The binder covered a patch of helices and adjoining loops on a DJ-1/PfpI domain-containing protein from Bacillota, a surface where nonpolar side chains lay among charged and polar ones. The binder was a 71-residue miniprotein. All structures and binding outcomes described here were computed, and none was measured.

Target sequence: MRTAVLLDEGFEELEAMAPIALLRRGGIDVDMVSPENRTGETGRFGVILSETIPMEDYDFSQADCLLLPGGPGHVNLEKNEKVREQIRNFYNDENKVLAAICASPTILGRMGLLKGKKYTCFKSMNEDFGGEYQEDYAVTDGNLVTGKSAAAAIDFAFAVMEKLTGKDHTDQVKASIYYDADC

Starting binder sequence: LYERFQYYLRNGDDPLEGYNSFLKYVLDNYGEDAYYEYLAFKYFLFEEYDYSSRNGEDPYDIFERAYREYF

Co-folded model of the target and the binder:
Amino acid sequence: MRTAVLLDEGFEELEAMAPIALLRRGGIDVDMVSPENRTGETGRFGVILSETIPMEDYDFSQADCLLLPGGPGHVNLEKNEKVREQIRNFYNDENKVLAAICASPTILGRMGLLKGKKYTCFKSMNEDFGGEYQEDYAVTDGNLVTGKSAAAAIDFAFAVMEKLTGKDHTDQVKASIYYDADC
Amino acid sequence: LYERFQYYLRNGDDPLEGYNSFLKYVLDNYGEDAYYEYLAFKYFLFEEYDYSSRNGEDPYDIFERAYREYF
């Protein structure tokens, strides 16, 4: 199993790092991909993630999941045509997972992809996207996984892991880090 | 654009609807580059609004401060 995480300037560090670290802990390969074709990206709070793969060199057909962190960097993802193309590709392939957290589900909303879907996002940026907004920290509807905001980053990562590897494997990883199901 | 920002936020049914109307104005009159700049500001604006409004601060003071700090 392989996940492509898109990182552009202004990404939210909790929302990127929680799925990167937790998916890797679960034995899922994670590629950090830069739509700007850089080999490092700076988060909204100044944390730099080095060794990003230039998107021009990345083969998305190898990825089972496309994951979009939030933060003000969501705008840099949204205005990139190649990123929007991959969002549509992963959305439309039932054998792949599209995952977005915080501000990034609103990209899907403006693209018309949330119509009829259960989802969550950064509450203050939610609008009538034609879907069913949910207050949960993480929401799964078919191959779409959405996370609410930075506080939901761990729950979002485990929702993605469960979609990729199933409940039993995910519960094993949760136990290994003392994740309480009641938290 | 500041005066238009103030106008739309004062005249919307709620701050989010008001700001979305302002974004449409920016797109229609200033193009996509300006639109994306003000879309990025939307994230900052509502993050600040959520934080500061819990303390009872007047929403229009929050909006004015957020605009000044960002631009």

The binder's third helix supplied most of the starting interface, running from Tyr36, beside target Val75, to Asp50, beside target Ser124. Its second helix added Leu16 and Asn20. Each step tested an edit against the reference, meaning the best design so far, which was initially the starting sequence.

The first step, K42R, decreased predicted affinity. Binder Lys42 had rested against target Met125 and formed a salt bridge with Glu127, despite the positive charge of nearby target Arg110. Arginine kept the salt bridge and the like-charge neighbor but lost Met125. The binder's Asn20 hydrogen bond and its Tyr43 contact with target Phe122 also disappeared. Charge alone was evidently insufficient, and the broader guanidinium group may have fitted less well.

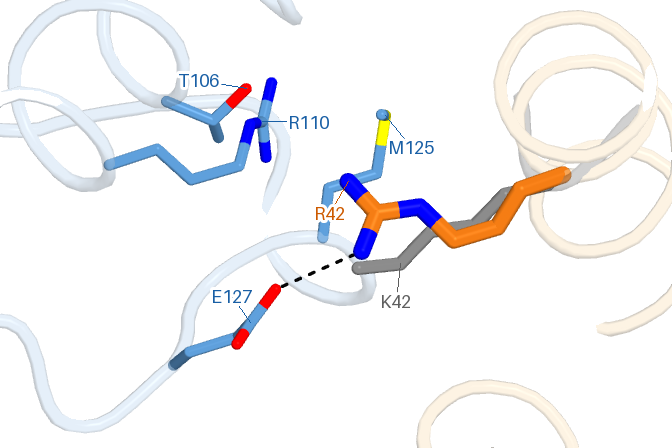
K42R is shown with target Thr106, Arg110, Met125 and Glu127, with the old side chain gray, the new one orange and target residues blue. The close-ups each come from a single predicted structure, whose polar contacts are dashed; the text goes by what most predictions agree on, which may be fewer bonds.

Predicted affinity also fell with D50R. Binder Asp50 had made a hydrogen bond to target Ser124, whereas arginine found no lasting partner. Binder Phe46 gained contact with target Met125, but the same Asn20 and Tyr43 interactions were lost as in the preceding step. A short hydrogen-bond acceptor seemed to suit the serine better than a long, positive side chain.

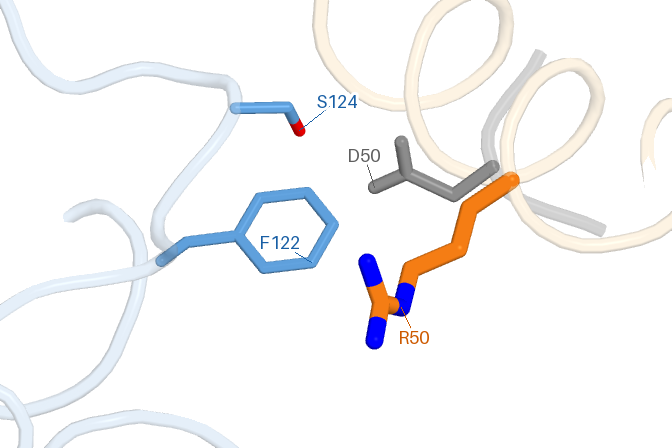
D50R is shown with target Phe122 and Ser124.

With N20H, in the second helix, predicted affinity decreased. Binder Asn20 had donated a hydrogen bond to target Glu127, and histidine merely leaned against that residue. Binder Phe46 again reached target Met125. The ring probably could not present a donor at the angle available to the smaller amide.

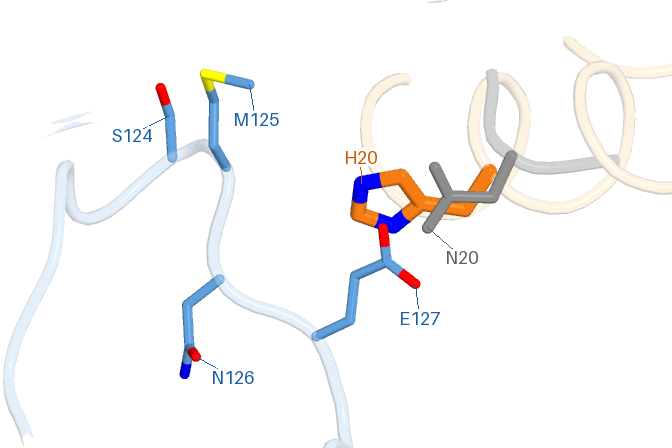
N20H is shown with target Ser124, Met125, Asn126 and Glu127.

Y43K made predicted affinity fall sharply. Binder Tyr43, in the middle of the third helix, had nestled among target Gly71, Pro72, His74, Ala103, Phe122 and Met125 while hydrogen bonding to target Arg44. With lysine, the binder could not be placed reliably on the target. A flexible, charged chain was presumably a poor replacement for a broad ring in this largely nonpolar site.

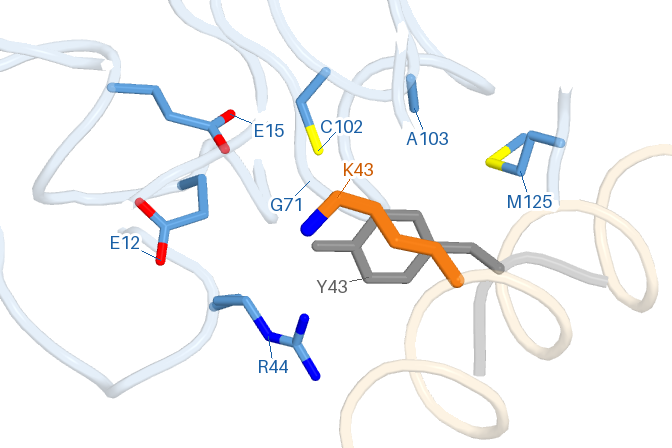
Y43K is shown with target Glu12, Glu15, Arg44, Gly71, Cys102, Ala103 and Met125.

L16R increased predicted affinity, and the edited design became the reference. Binder Leu16 had lain against target Met125, while arginine reached target Ser124 and made a hydrogen bond. Binder Phe46 picked up contact with Met125, so the methionine retained a nonpolar partner in place of the leucine. The new polar link may have supplied the gain, which came despite the loss of the bond between binder Asn20 and target Glu127.

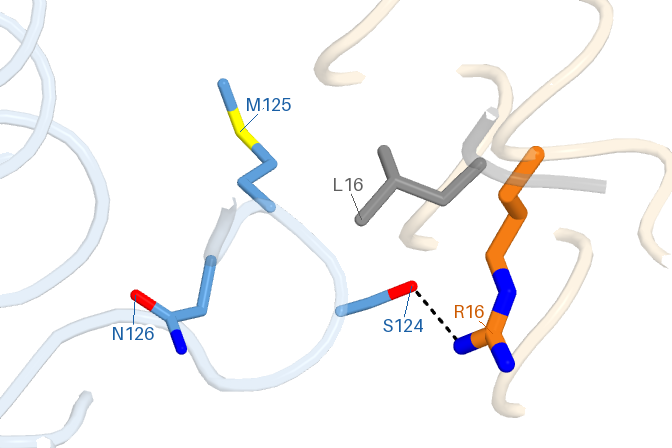
L16R is shown with target Ser124, Met125 and Asn126.

A large decrease in predicted affinity followed E47L. Binder Glu47, one helical turn beyond Tyr43, had formed a salt bridge with target Arg44. Leucine gave this up and touched target Phe122 instead. The added nonpolar contact apparently could not make up for depriving the arginine of its countercharge.

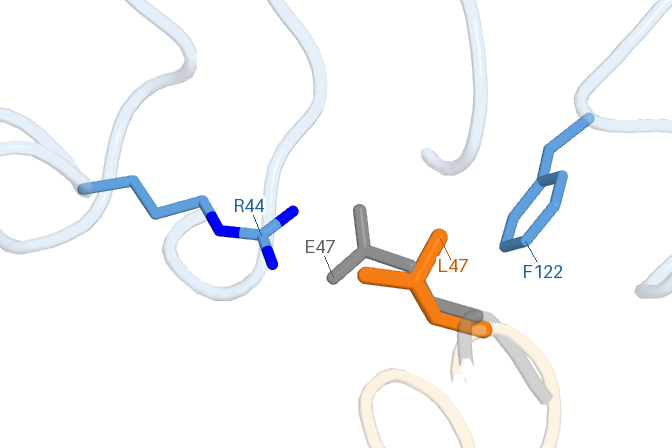
E47L is shown with target Arg44 and Phe122.

Predicted affinity fell steeply with R16D. Binder Arg16 had hydrogen bonded to target Ser124, which the much shorter aspartate only grazed. Farther away, binder Tyr36 lost target Val75 and binder Tyr43 lost target His74, while binder Lys42 was no longer close to target Arg110. These distant changes suggested a shift of the whole interface. Length and charge had changed together, so either could have been responsible.

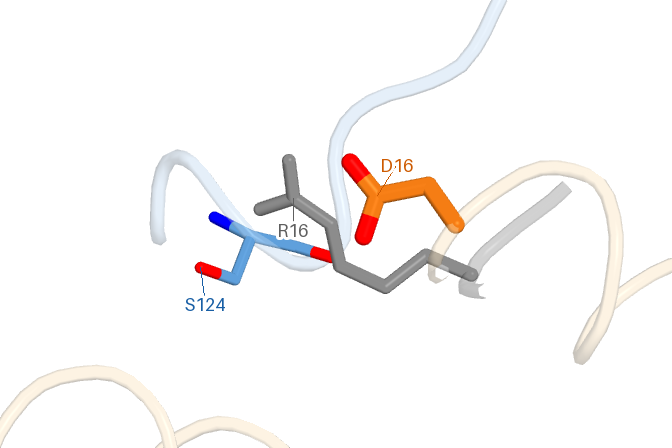
R16D is shown with target Ser124.

The edit F44T decreased predicted affinity. Binder Phe44 had sat against target Pro72, and threonine made no persistent contact with the target. Aromatic faces pair well with proline rings, and the smaller side chain probably could not span the gap.

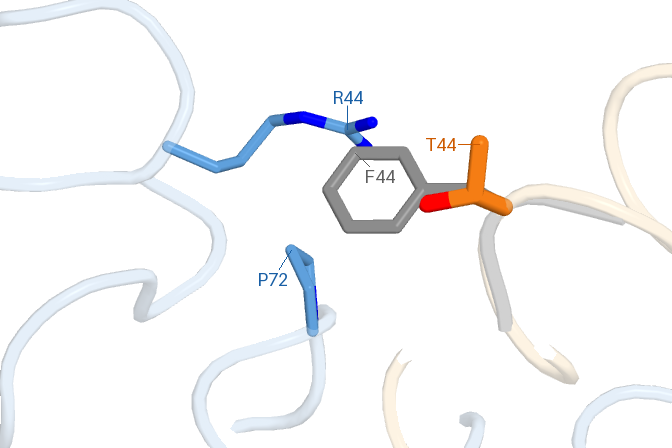
F44T is shown with target Arg44 and Pro72.

Y43I caused a large fall in predicted affinity. Isoleucine preserved the binder tyrosine's contacts with target Gly71, Pro72 and Met125, but lost those with His74, Ala103 and Phe122. Binder Glu47 now touched Phe122. Being nonpolar was therefore not enough, and the site appeared to need the reach and flat shape of the ring.

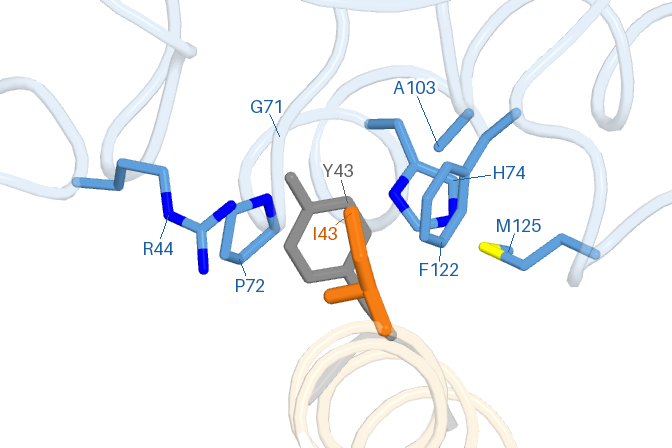
Y43I is shown with target Arg44, Gly71, Pro72, His74, Ala103, Phe122 and Met125.

Under F46H, predicted affinity decreased. Binder Phe46 had covered target Ser124 and Met125. Histidine kept both, reached target Phe122, as did binder Glu47, and hydrogen bonded to Ser124, including its backbone. However, binder Arg16 and Asp50 lost their own bonds to that serine, and binder Tyr43 lost Met125. The new hydrogen bonds thus seemed to displace existing ones, a reminder to judge an edit by its neighbors as well.

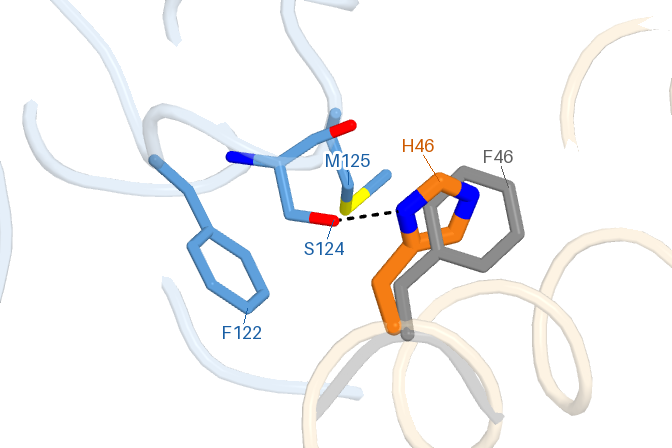
F46H is shown with target Phe122, Ser124 and Met125.

Predicted affinity decreased greatly with Y43D. The tyrosine's broad contact from target Gly71 to Met125 gave way to a complex with no dependable binding arrangement. Aspartate would leave much of the site empty and bring a charge into it. Since both signs of charge and a branched nonpolar residue had fared badly here, the missing aromatic ring was the likely common cause.

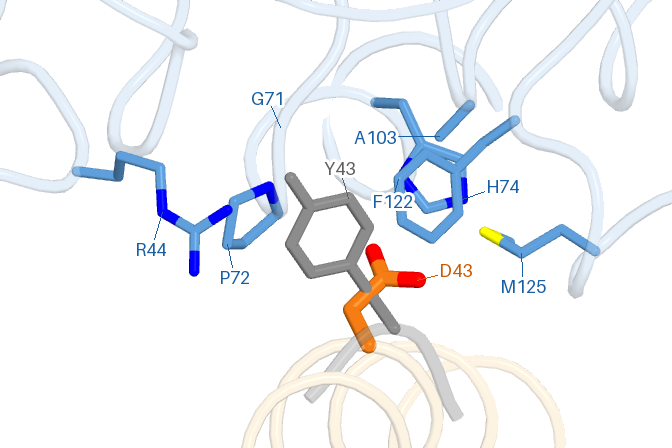
Y43D is shown with target Arg44, Gly71, Pro72, His74, Ala103, Phe122 and Met125.

Y35E, near the beginning of the third helix, made predicted affinity fall sharply. Binder Tyr35 had only brushed target Arg110. Glutamate might have paired with that arginine, but it formed no stable target contact, and binder Lys42 no longer lay near Arg110. These small changes did not explain so large a loss. The tyrosine may have helped support the binder's own structure.

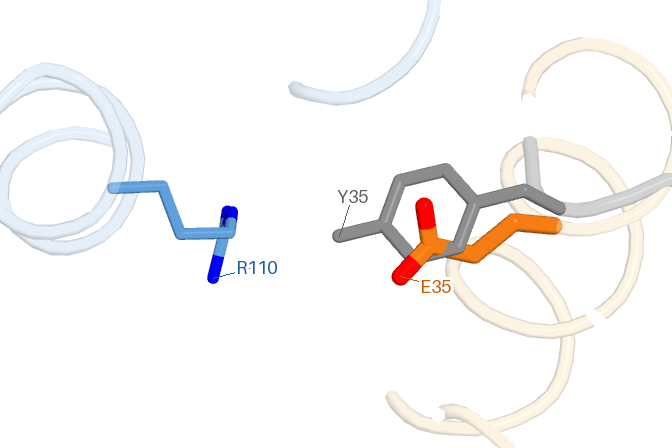
Y35E is shown with target Arg110.

Predicted affinity rose with A40T, and this design, which retained Arg16, became the reference. Binder Ala40 had rested on target Val75, whereas threonine made light contact with both Val75 and Pro72. Binder Tyr36 lost target Glu78, and binder Tyr43 lost target Met125. The contacts offered no clear reason for the increase, although a somewhat larger side chain may have fitted the space better.

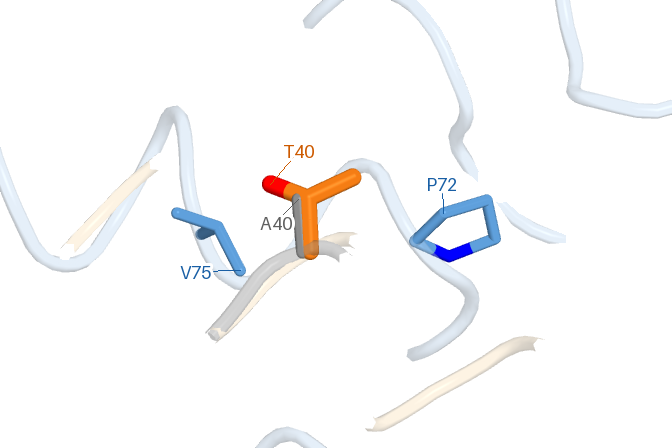
A40T is shown with target Pro72 and Val75.

T40L left predicted affinity essentially unchanged, so the reference kept threonine. Leucine at this binder position pressed more fully against target Pro72 and Val75, without evident benefit. The position appeared to accept either a small polar side chain or a larger nonpolar one, which argued against a special role for the threonine hydroxyl.

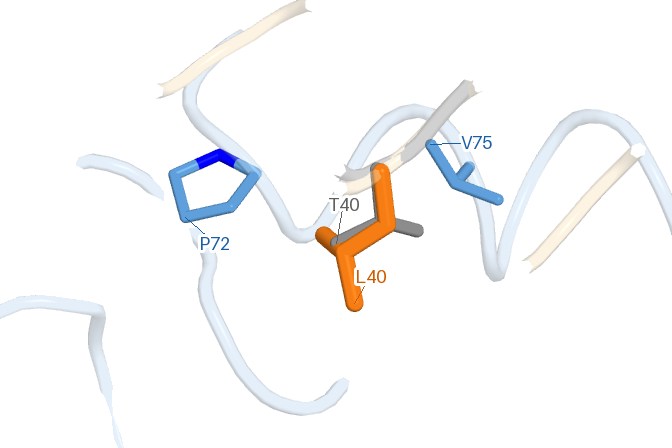
T40L is shown with target Pro72 and Val75.

With F46N, predicted affinity fell. Asparagine still touched target Ser124 and Met125, as binder Phe46 had, but the hydrogen bond from binder Arg16 to Ser124 disappeared. Histidine here had cost the same bond. Both results suggested that phenylalanine covered this patch without disturbing the polar groups around the serine.

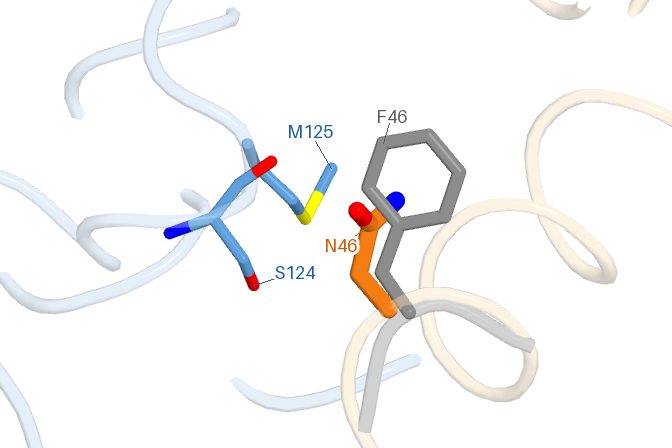
F46N is shown with target Ser124 and Met125.

The best design overall was L16R/A40T. Its predicted affinity was far higher than that of the starting binder, and its interface was modelled with confidence.

Final binder sequence: LYERFQYYLRNGDDPREGYNSFLKYVLDNYGEDAYYEYLTFKYFLFEEYDYSSRNGEDPYDIFERAYREYF

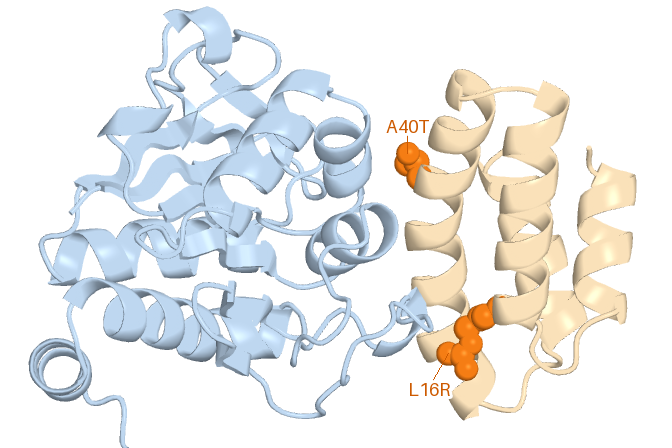
The final complex is shown with the target pale blue, the binder pale orange and the side chains that differ from the start as orange spheres.

The predictions favored an aromatic core on the binder's third helix. Tyr43 filled the site lined by target Gly71, Pro72, His74, Ala103 and Phe122. Beside it, binder Phe44 lay against target Arg44 and Pro72, and binder Phe46 covered target Ser124 and Met125. Binder Tyr36 and Leu39 extended the interface over target Val75, though neither was varied. Nearby, position 40 did better with threonine than alanine, and leucine served about as well as threonine.

Around that core, the predictions favored polar side chains of the appropriate length and charge: binder Glu47 for target Arg44, binder Lys42 for target Glu127 and Met125, and binder Arg16 and Asp50 for target Ser124. The edits most to be avoided, judged by predicted affinity, were replacing the ring at position 43, removing the acid at 47, and placing an acid at 16 or 35. Smaller penalties attended arginine at 42 or 50, histidine at 20, and polar substitutes for the phenylalanines at 44 and 46.